The target is a phage tail protein: MTNYTTIAGDMWDGIAYKTLGDETYTDKIIKANPEFRRLFVFPAGIVLNIPDPEPRVAGGLPPWKRGQG

The starting antibody Fv, numbered sequentially along each chain (H: heavy, L: light; target residues carry no prefix): VH: EVQLVQSGAEVKKPGSSVKVSCKASGGSFSYSYISWVRQAPGQGLEWMGVILPRYDIADYAQKFQGRVTITADESTSTAYMELSSLRSEDTAVYYCARISFLSSSLSSIYWGQGTLVTVSS VL: NFMLTQPHSVSESPGKTVTISCTRSSGNSELYFVQWYQQRPGSAPTTVIYRNKPESSGVPDRFSGSIDSSSNSASLTISGLKTEDEADYYCQSFDLSKQRFVFGGGTKLTVL

A model of the two together, with the target as the first chain:
């Protein structure tokens, strides 16, 4: 787990992309920071806990690209 | 190619409701923000509300609180805006806009084509 | 409350440079990250500036955005003005304290 300090104008999908490489990680970041779940646009200076990324499964594809589309 | 396609124009009577759809293609619908903005004839753009589809968390401009409901259906990549208790002042073009922080090959804000809603007796 | 004020209209000749201002009215709230939308008559808006930077796709390099924190204002600058730039332009930002999207009133650009 690492920390990310927001900049003014940050949004959930952008934070997930910047910190974990993919906007679908928003789920994990909100779960780790439930007190901020109702914010849509962040002020500067919010410290978020960023969970460690899940290891990719064999086959090399990100989770959202597998199975039913 | 991110695209937002809205439902067709509607003519409504005062006191009724309208529900406008906005179907997204391309990109990650569920994790994008979908905003609804309207424009009365000859007027500027007016924000109505926003939703983050994955979490079904919506927020509304105070002016529309109680009359507007914004929802999303992840399975069809479609957002909806329903405005109730219509008055003639609600005659406007209604736009959806997808607000997303994604790759540089995509504009981060894409607009639907607009849906004219006319409220007249 | 957080309001964005734009001039009602601006005009300039082809080939020249025009600047459209967007000023936060009153208060001590910050103005940060401003979007600019272009709207031609009968058409939906399109984004020309996202978060103070031009869109990378389909937007000419002559469009630029800036913020001046000392005056709580943002500017859209269009250089090498062309007749096709004639449109309404809206700025937009976000009121962090109320979590609300806020639009400016719009500016009609005329290219004479």
């Amino acid at each position: 787990m690492t920390n990310y300090t927001t900049i003014a104008g940050d949004m959930w999908d952008g934070i997930a992309y910047k910190t974990l490489g993919d906007e679908t990680y928003t789920d994990k970041i909100i779960k780790a920071n439930p007190e901020f779940r109702r914010l849509f646009v962040f002020p500067a200076g919010i410290v978020l806990n960023i969970p460690d990324p899940e290891p990719r499964v064999a086959g090399g594809l990100p989770p959202w690209k597998r199975g039913q589309g | 190619e991110v695209q937002l396609v809205q439902s067709g124009a509607e003519v409504k009577k005062p006191g009724s409701s309208v529900k406008v759809s906005c179907k997204a293609s391309g990109g990650s619908f569920s994790y994008s923000y979908i905003s609804w903005v309207r424009q009365a004839p000859g007027q500027g753009l007016e924000w109505m509300g926003v939703i983050l589809p994955r979490y079904d968390i919506a927020d509304y401009a105070q002016k529309f609180q109680g009359r507007v409901t914004i929802t999303a259906d992840e399975s069809t990549s479609t957002a909806y805006m329903e405005l109730s208790s219509l008055r003639s002042e609600d005659t406007a073009v209604y736009y959806c806009a997808r607000i997303s922080f994604l790759s540089s090959s995509l504009s981060s804000i894409y607009w639907g084509q607009g849906t004219l809603v006319t409220v007249s007796s | 409350n957080f309001m964005l004020t734009q001039p009602h209209s601006v005009s300039e000749s082809p080939g020249k440079t025009v600047t459209i201002s967007c000023t936060r009215s009153s208060g001590n709230s910050e103005l940060y990250f401003v979007q600019w939308y272009q709207q031609r008559p009968g058409s939906a808006p399109t984004t020309v500036i996202y978060r103070n930077k031009p869109e990378s796709s389909g937007v000419p390099d002559r469009f630029s955005g800036s913020i001046d924190s000392s005056s709580n204002s943002a500017s859209l600058t269009i250089s090498g003005l062309k007749t096709e730039d004639e449109a309404d332009y809206y700025c937009q930002s976000f009121d962090l304290s109320k979590q609300r999207f806020v639009f400016g009133g719009g500016t009609k650009l005329t290219v004479l």

All structures and effects here are computed, by comparing predicted interfaces, and none is measured.

## Round 1

Problem: What does H:V50I/H:R54N/L:F94I do to the starting design?

Solution: Computed binding goes down. The two isoleucines still pack against Phe40 and Val41, but the short, neutral H:Asn54 cannot replace the arginine's salt bridge to Asp27, and H:Tyr33 loses its hydrogen bond to the Phe40 backbone. Either loss could contribute.

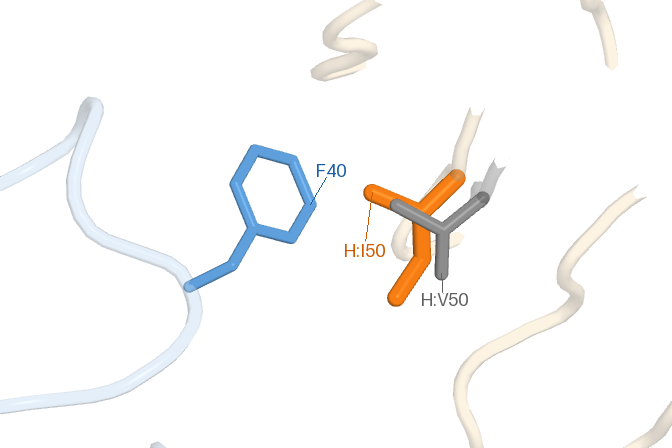
H:V50I beside Phe40, with the old side chain gray, the new one orange and the target blue. Throughout, dashed lines are the polar contacts of just the one model drawn; the text follows the consensus of the predictions, so the two can differ.

## Round 2

Problem: How does H:A58T fare in CDR-H2?

Solution: It is predicted to be deleterious. Alanine only grazes Arg38 and Phe40, and threonine makes no lasting contact. The cost may be indirect, since H:Phe101 loses its backbone hydrogen bond to Asp13 and H:Leu102 leaves Glu23.

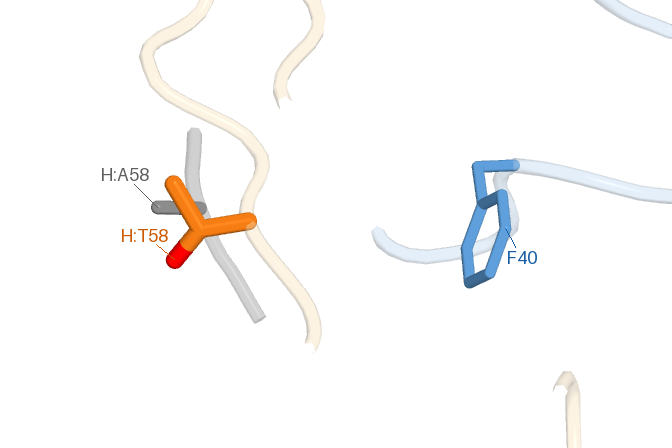
H:A58T near Phe40.

## Round 3

Problem: What follows from L:R51T in CDR-L2?

Solution: The change is predicted to destabilize the complex. Arginine hydrogen-bonds to the Gly9 backbone, which threonine seems too short to reach. Other binder contacts with Ala8, Met11 and Asp13 also disappear.

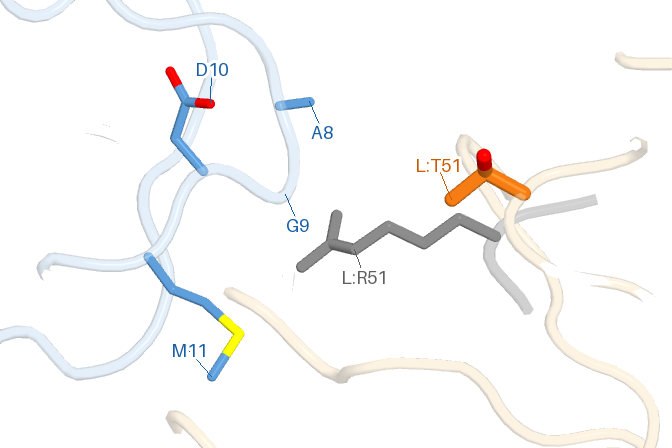
L:R51T with Ala8, Gly9, Asp10 and Met11.

## Round 4

Problem: What happens when CDR-H1 takes H:S28H/H:Y31K/H:Y33N?

Solution: This is predicted to be severely damaging. Beforehand, H:Ser28 touches Glu23, H:Tyr31 hydrogen-bonds to Asp27, and H:Tyr33 packs against Met11 and Phe40. The variant cannot be placed reliably, so its contacts are unknown, but removing two well-connected tyrosines is a plausible cause.

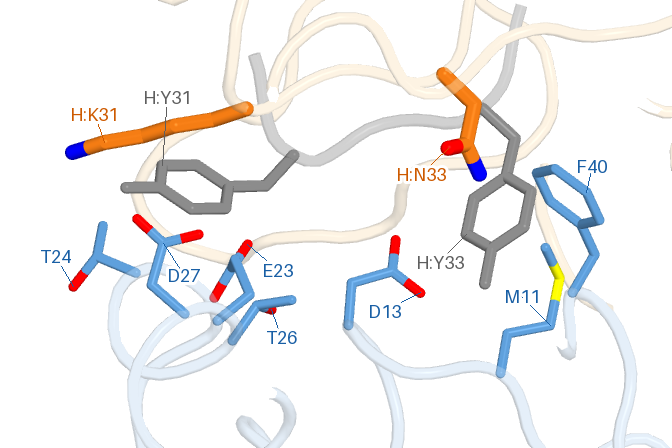
H:Y31K/H:Y33N with Met11, Glu23, Asp27 and Phe40.

## Round 5

Problem: What is the effect of L:L96W in CDR-L3?

Solution: Computed binding drops. Tryptophan keeps leucine's contacts with Val41 and Pro43 and adds Ala8 and Phe42. However, L:Phe33 loses Ala8 and H:Phe101 loses its bond to Asp13, suggesting that the bulky ring unsettles the fit elsewhere.

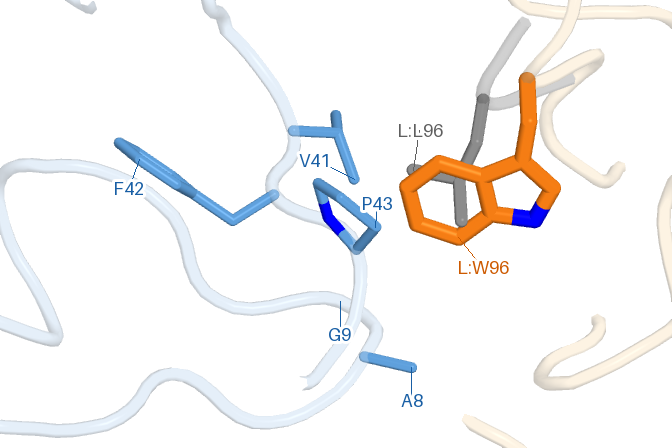
L:L96W with Ala8, Val41, Phe42 and Pro43.

## Round 6

Problem: How does H:F101L/H:S107Y/L:L96Y compare with the start?

Solution: It is predicted to be advantageous and becomes the current lead. Where serine had no stable contact, H:Tyr107 packs against Met11 and Asp13 and hydrogen-bonds to Asp13 and the Gly14 backbone. L:Tyr96 covers Val41, Phe42 and Pro43 while bonding to the Gly9 backbone. H:Leu101 gives up a backbone bond to Asp13 but lies against Asp13, Gly14 and Tyr17. Both tyrosines pair ring packing with polar bonding, though no single change can be credited.

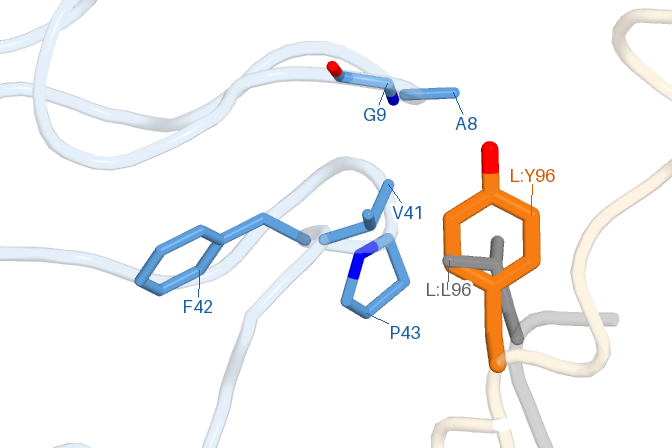
L:L96Y with Gly9, Val41, Phe42 and Pro43.

## Round 7

Problem: What does removing a hydroxyl with H:Y55F do?

Solution: Computed binding goes up, and the change is kept. In the preceding lead, H:Tyr55 touches only Ile30 and no longer hydrogen-bonds to Asp27. Phenylalanine packs against Thr26, Asp27 and Ile30, perhaps settling more easily without a hydroxyl to accommodate.

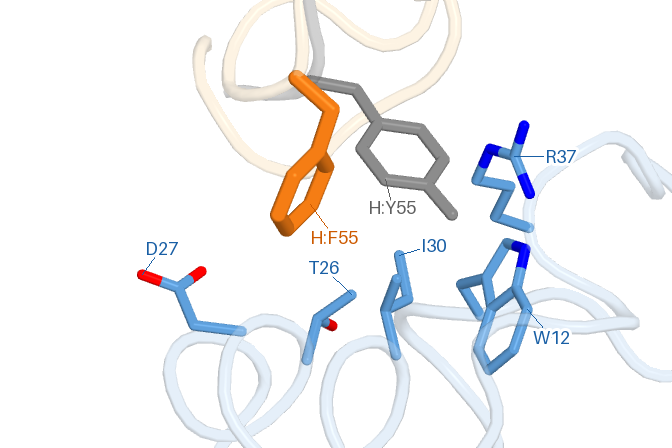
H:Y55F with Thr26, Asp27 and Ile30.

## Round 8

Problem: How does CDR-H3 respond to H:L101Y/H:S103W/H:S104W?

Solution: The set is predicted to be deleterious. Neither tryptophan engages the target, whereas H:Ser104 touched Tyr17 and Lys18. H:Tyr101 gains a backbone bond to Asp13, but H:Tyr107 loses its own bond to that residue. The extra bulk apparently adds little useful packing.

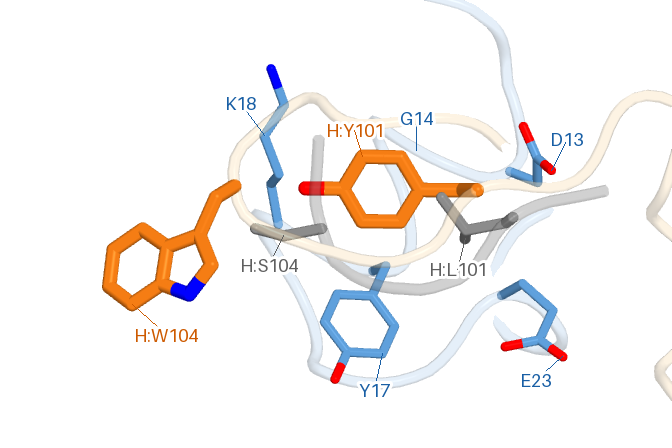
H:L101Y/H:S104W with Asp13, Gly14, Tyr17 and Lys18.

## Round 9

Problem: What comes of H:Y31H/H:V50F/L:Y96S?

Solution: Computed binding falls sharply. H:His31 retains Glu23 and Thr24 but loses Thr26 and Asp27, hydrogen bond included. The small L:Ser96 keeps none of tyrosine's contacts, while H:Phe50 still meets Phe40. The two lost tyrosines are the likeliest explanation.

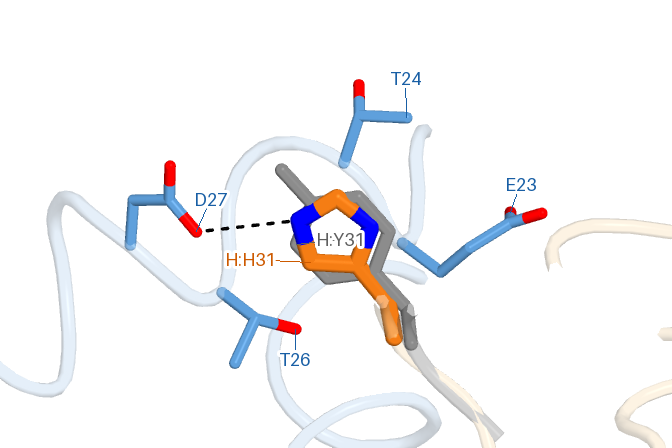
H:Y31H with Glu23, Thr24, Thr26 and Asp27.

## Round 10

Problem: How does H:F55Y/H:L101F/H:S103P affect the current lead?

Solution: It is predicted to be damaging. H:Tyr55 regains hydrogen bonds to Asp27, the H:Phe101 backbone bonds to Asp13, and H:Pro103 rests on Tyr17. Meanwhile, H:Ser104 leaves Tyr17 and Lys18, and H:Arg54 loses packing against Asp27. These mixed shifts do not clearly explain the result.

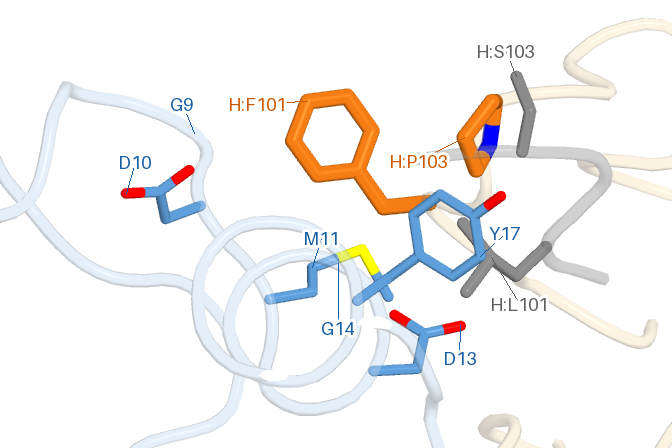
H:L101F/H:S103P near Met11, Asp13 and Tyr17, with the old binder laid onto the new pose.

## Round 11

Problem: What is the outcome of H:S28T/H:Y31F/L:Y96W?

Solution: The combination is predicted to destabilize the complex greatly. H:Thr28 preserves serine's contacts with Glu23. Both new rings still pack, but H:Phe31 lacks the hydrogen bond to Asp27 and L:Trp96 lacks the one to Gly9. This suggests that one or both tyrosine hydroxyls matter.

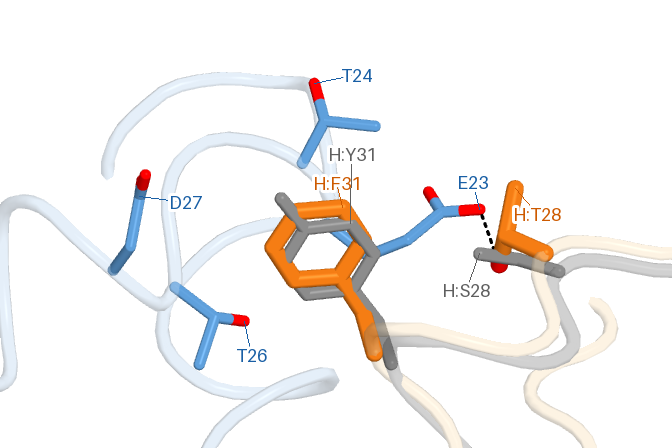
H:Y31F/H:S28T with Glu23, Thr24, Thr26 and Asp27.

## Round 12

Problem: How does H:Y31R/L:Y32N/L:Y96N fare?

Solution: Computed binding goes down steeply. H:Arg31 forms a salt bridge with Asp27 but loses Glu23. L:Asn96 bonds to the Val41 backbone instead of Gly9 and packs only against Pro43, while L:Asn32 merely brushes Ala8. New polar links seem a poor substitute for broad ring contacts.

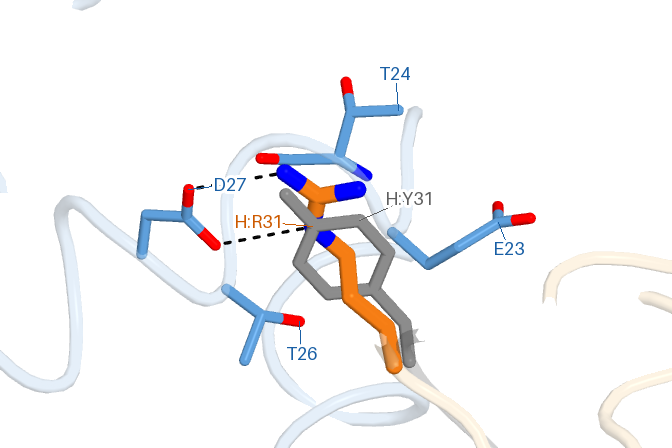
H:Y31R with Glu23, Thr24, Thr26 and Asp27.

## Round 13

Problem: What does H:S103R/H:S105G/L:F101W do?

Solution: It is predicted to be beneficial, and all three changes join the current lead. L:Trp101 packs against Phe40 and Val41, where phenylalanine only skimmed Val41. H:Arg103 hydrogen-bonds to Tyr17 through its own backbone, and H:Gly105 lightly touches that residue. Fuller coverage of the hydrophobic patch may help, although it is not tested alone.

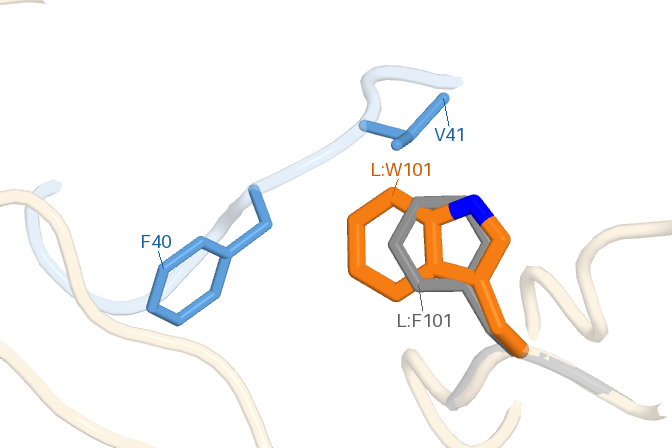
L:F101W with Phe40 and Val41.

## Round 14

Problem: What follows from H:R103S/L:E55H/L:Y96L?

Solution: Computed binding declines. H:Ser103 keeps the backbone bond to Tyr17, and L:His55, like the glutamate, stays off the target. L:Leu96 loses Gly9 and Phe42, and L:Trp101 comes away from Phe40 and Val41, pointing to CDR-L3 as the probable cause.

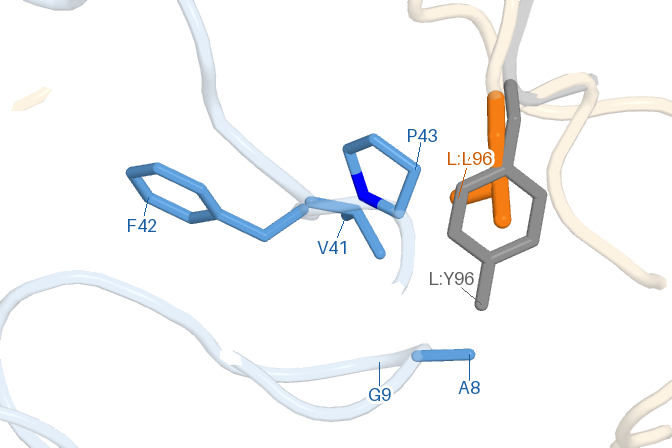
L:Y96L with Gly9, Val41, Phe42 and Pro43.

## Round 15

Problem: What is the effect of H:Y31H/H:L101F/H:R103S?

Solution: These changes are predicted to be strongly deleterious. H:His31 again misses Asp27, H:Phe101 lacks leucine's packing against Asp13, and H:Ser103 loses the bond to Tyr17. Because L:Tyr96 is unchanged here, the result strengthens the case for H:Tyr31 without isolating it.

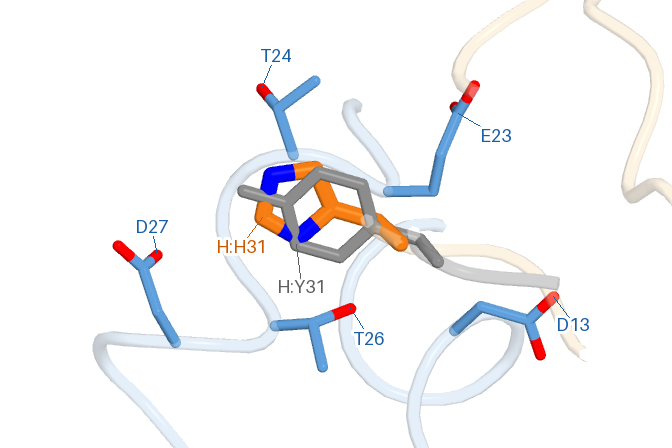
H:Y31H with Asp13, Glu23, Thr24, Thr26 and Asp27.

## Round 16

Problem: What happens with H:Y31S/H:Y107S/L:Y96V?

Solution: Computed binding drops far below that of the current lead. H:Ser31 bonds to the Glu23 backbone and touches Thr26 but misses Asp27. H:Ser107 loses Met11, Asp13 and Gly14, and L:Val96 scarcely reaches Pro43. The smaller side chains appear unable to span these three patches.

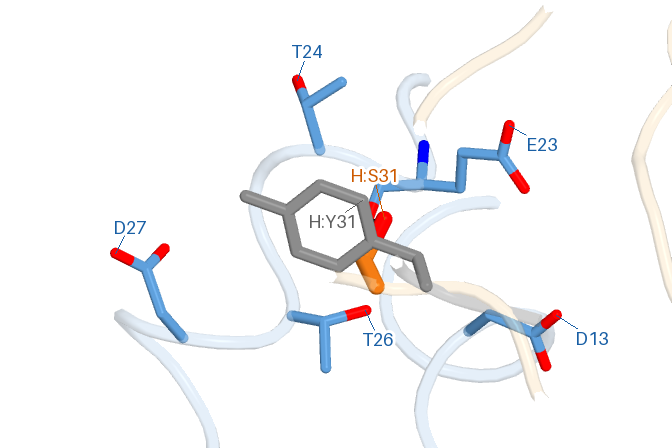
H:Y31S with Glu23, Thr24, Thr26 and Asp27.

## Round 17

Problem: How does H:S28K/H:R54H/L:F33T compare with the current lead?

Solution: It is predicted to destabilize the complex. H:Lys28 trades a hydrogen bond with Glu23 for a salt bridge with Asp22, while H:His54 reduces the Asp27 salt bridge to a hydrogen bond. L:Thr33 hardly meets Gly9, and L:Arg51 shifts from Gly9 to Ala8. The new charge pair apparently does not offset these losses.

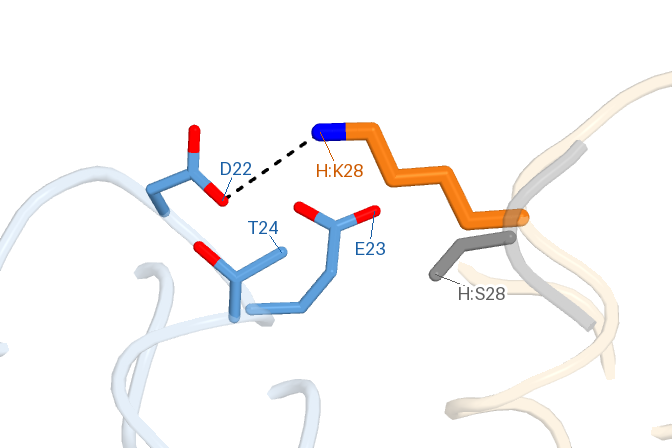
H:S28K with Asp22, Glu23 and Thr24.

## What the predictions favor

The best design comes from round 13 and carries H:Y55F/H:F101L/H:S103R/H:S105G/H:S107Y/L:L96Y/L:F101W. Its computed binding is far above that of the start.

Its sequence: VH: EVQLVQSGAEVKKPGSSVKVSCKASGGSFSYSYISWVRQAPGQGLEWMGVILPRFDIADYAQKFQGRVTITADESTSTAYMELSSLRSEDTAVYYCARISLLRSGLYSIYWGQGTLVTVSS VL: NFMLTQPHSVSESPGKTVTISCTRSSGNSELYFVQWYQQRPGSAPTTVIYRNKPESSGVPDRFSGSIDSSSNSASLTISGLKTEDEADYYCQSFDYSKQRWVFGGGTKLTVL

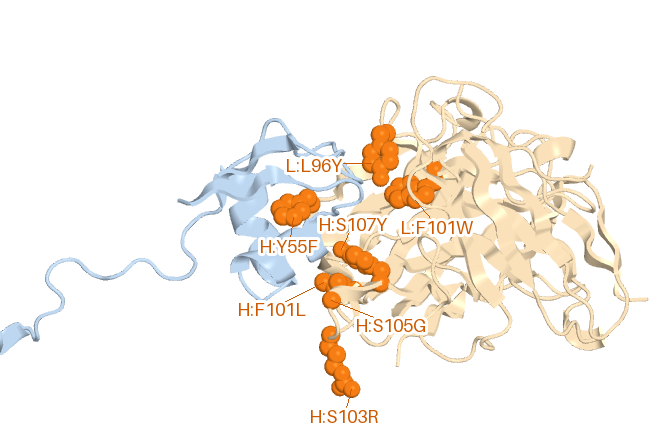
The final complex, with the target pale blue, the binder pale orange and side chains that differ from the start as orange spheres.

The predictions favor tyrosine where it can both pack and hydrogen-bond: H:Tyr31 at Glu23 to Asp27, H:Tyr33 at Met11, Trp12 and Phe40, H:Tyr107 at Met11 to Gly14, and L:Tyr96 between Gly9 and Val41 to Pro43. Beside Ile30, they prefer the plain ring of H:Phe55. They also favor L:Trp101 over Phe40 and Val41, H:Leu101 near Tyr17, and long arginines, with H:Arg54 pairing with Asp27 and L:Arg51 reaching the Gly9 backbone. Most of these preferences are inferred from combined changes.

The predictions argue most strongly against replacing H:Tyr31, a feature of every large drop. They also disfavor smaller residues or tryptophan in place of L:Tyr96, threonine in place of H:Ala58, and loading CDR-H3 with tryptophans. An extra hydrogen bond or salt bridge is not expected to help when established contacts are lost along the way.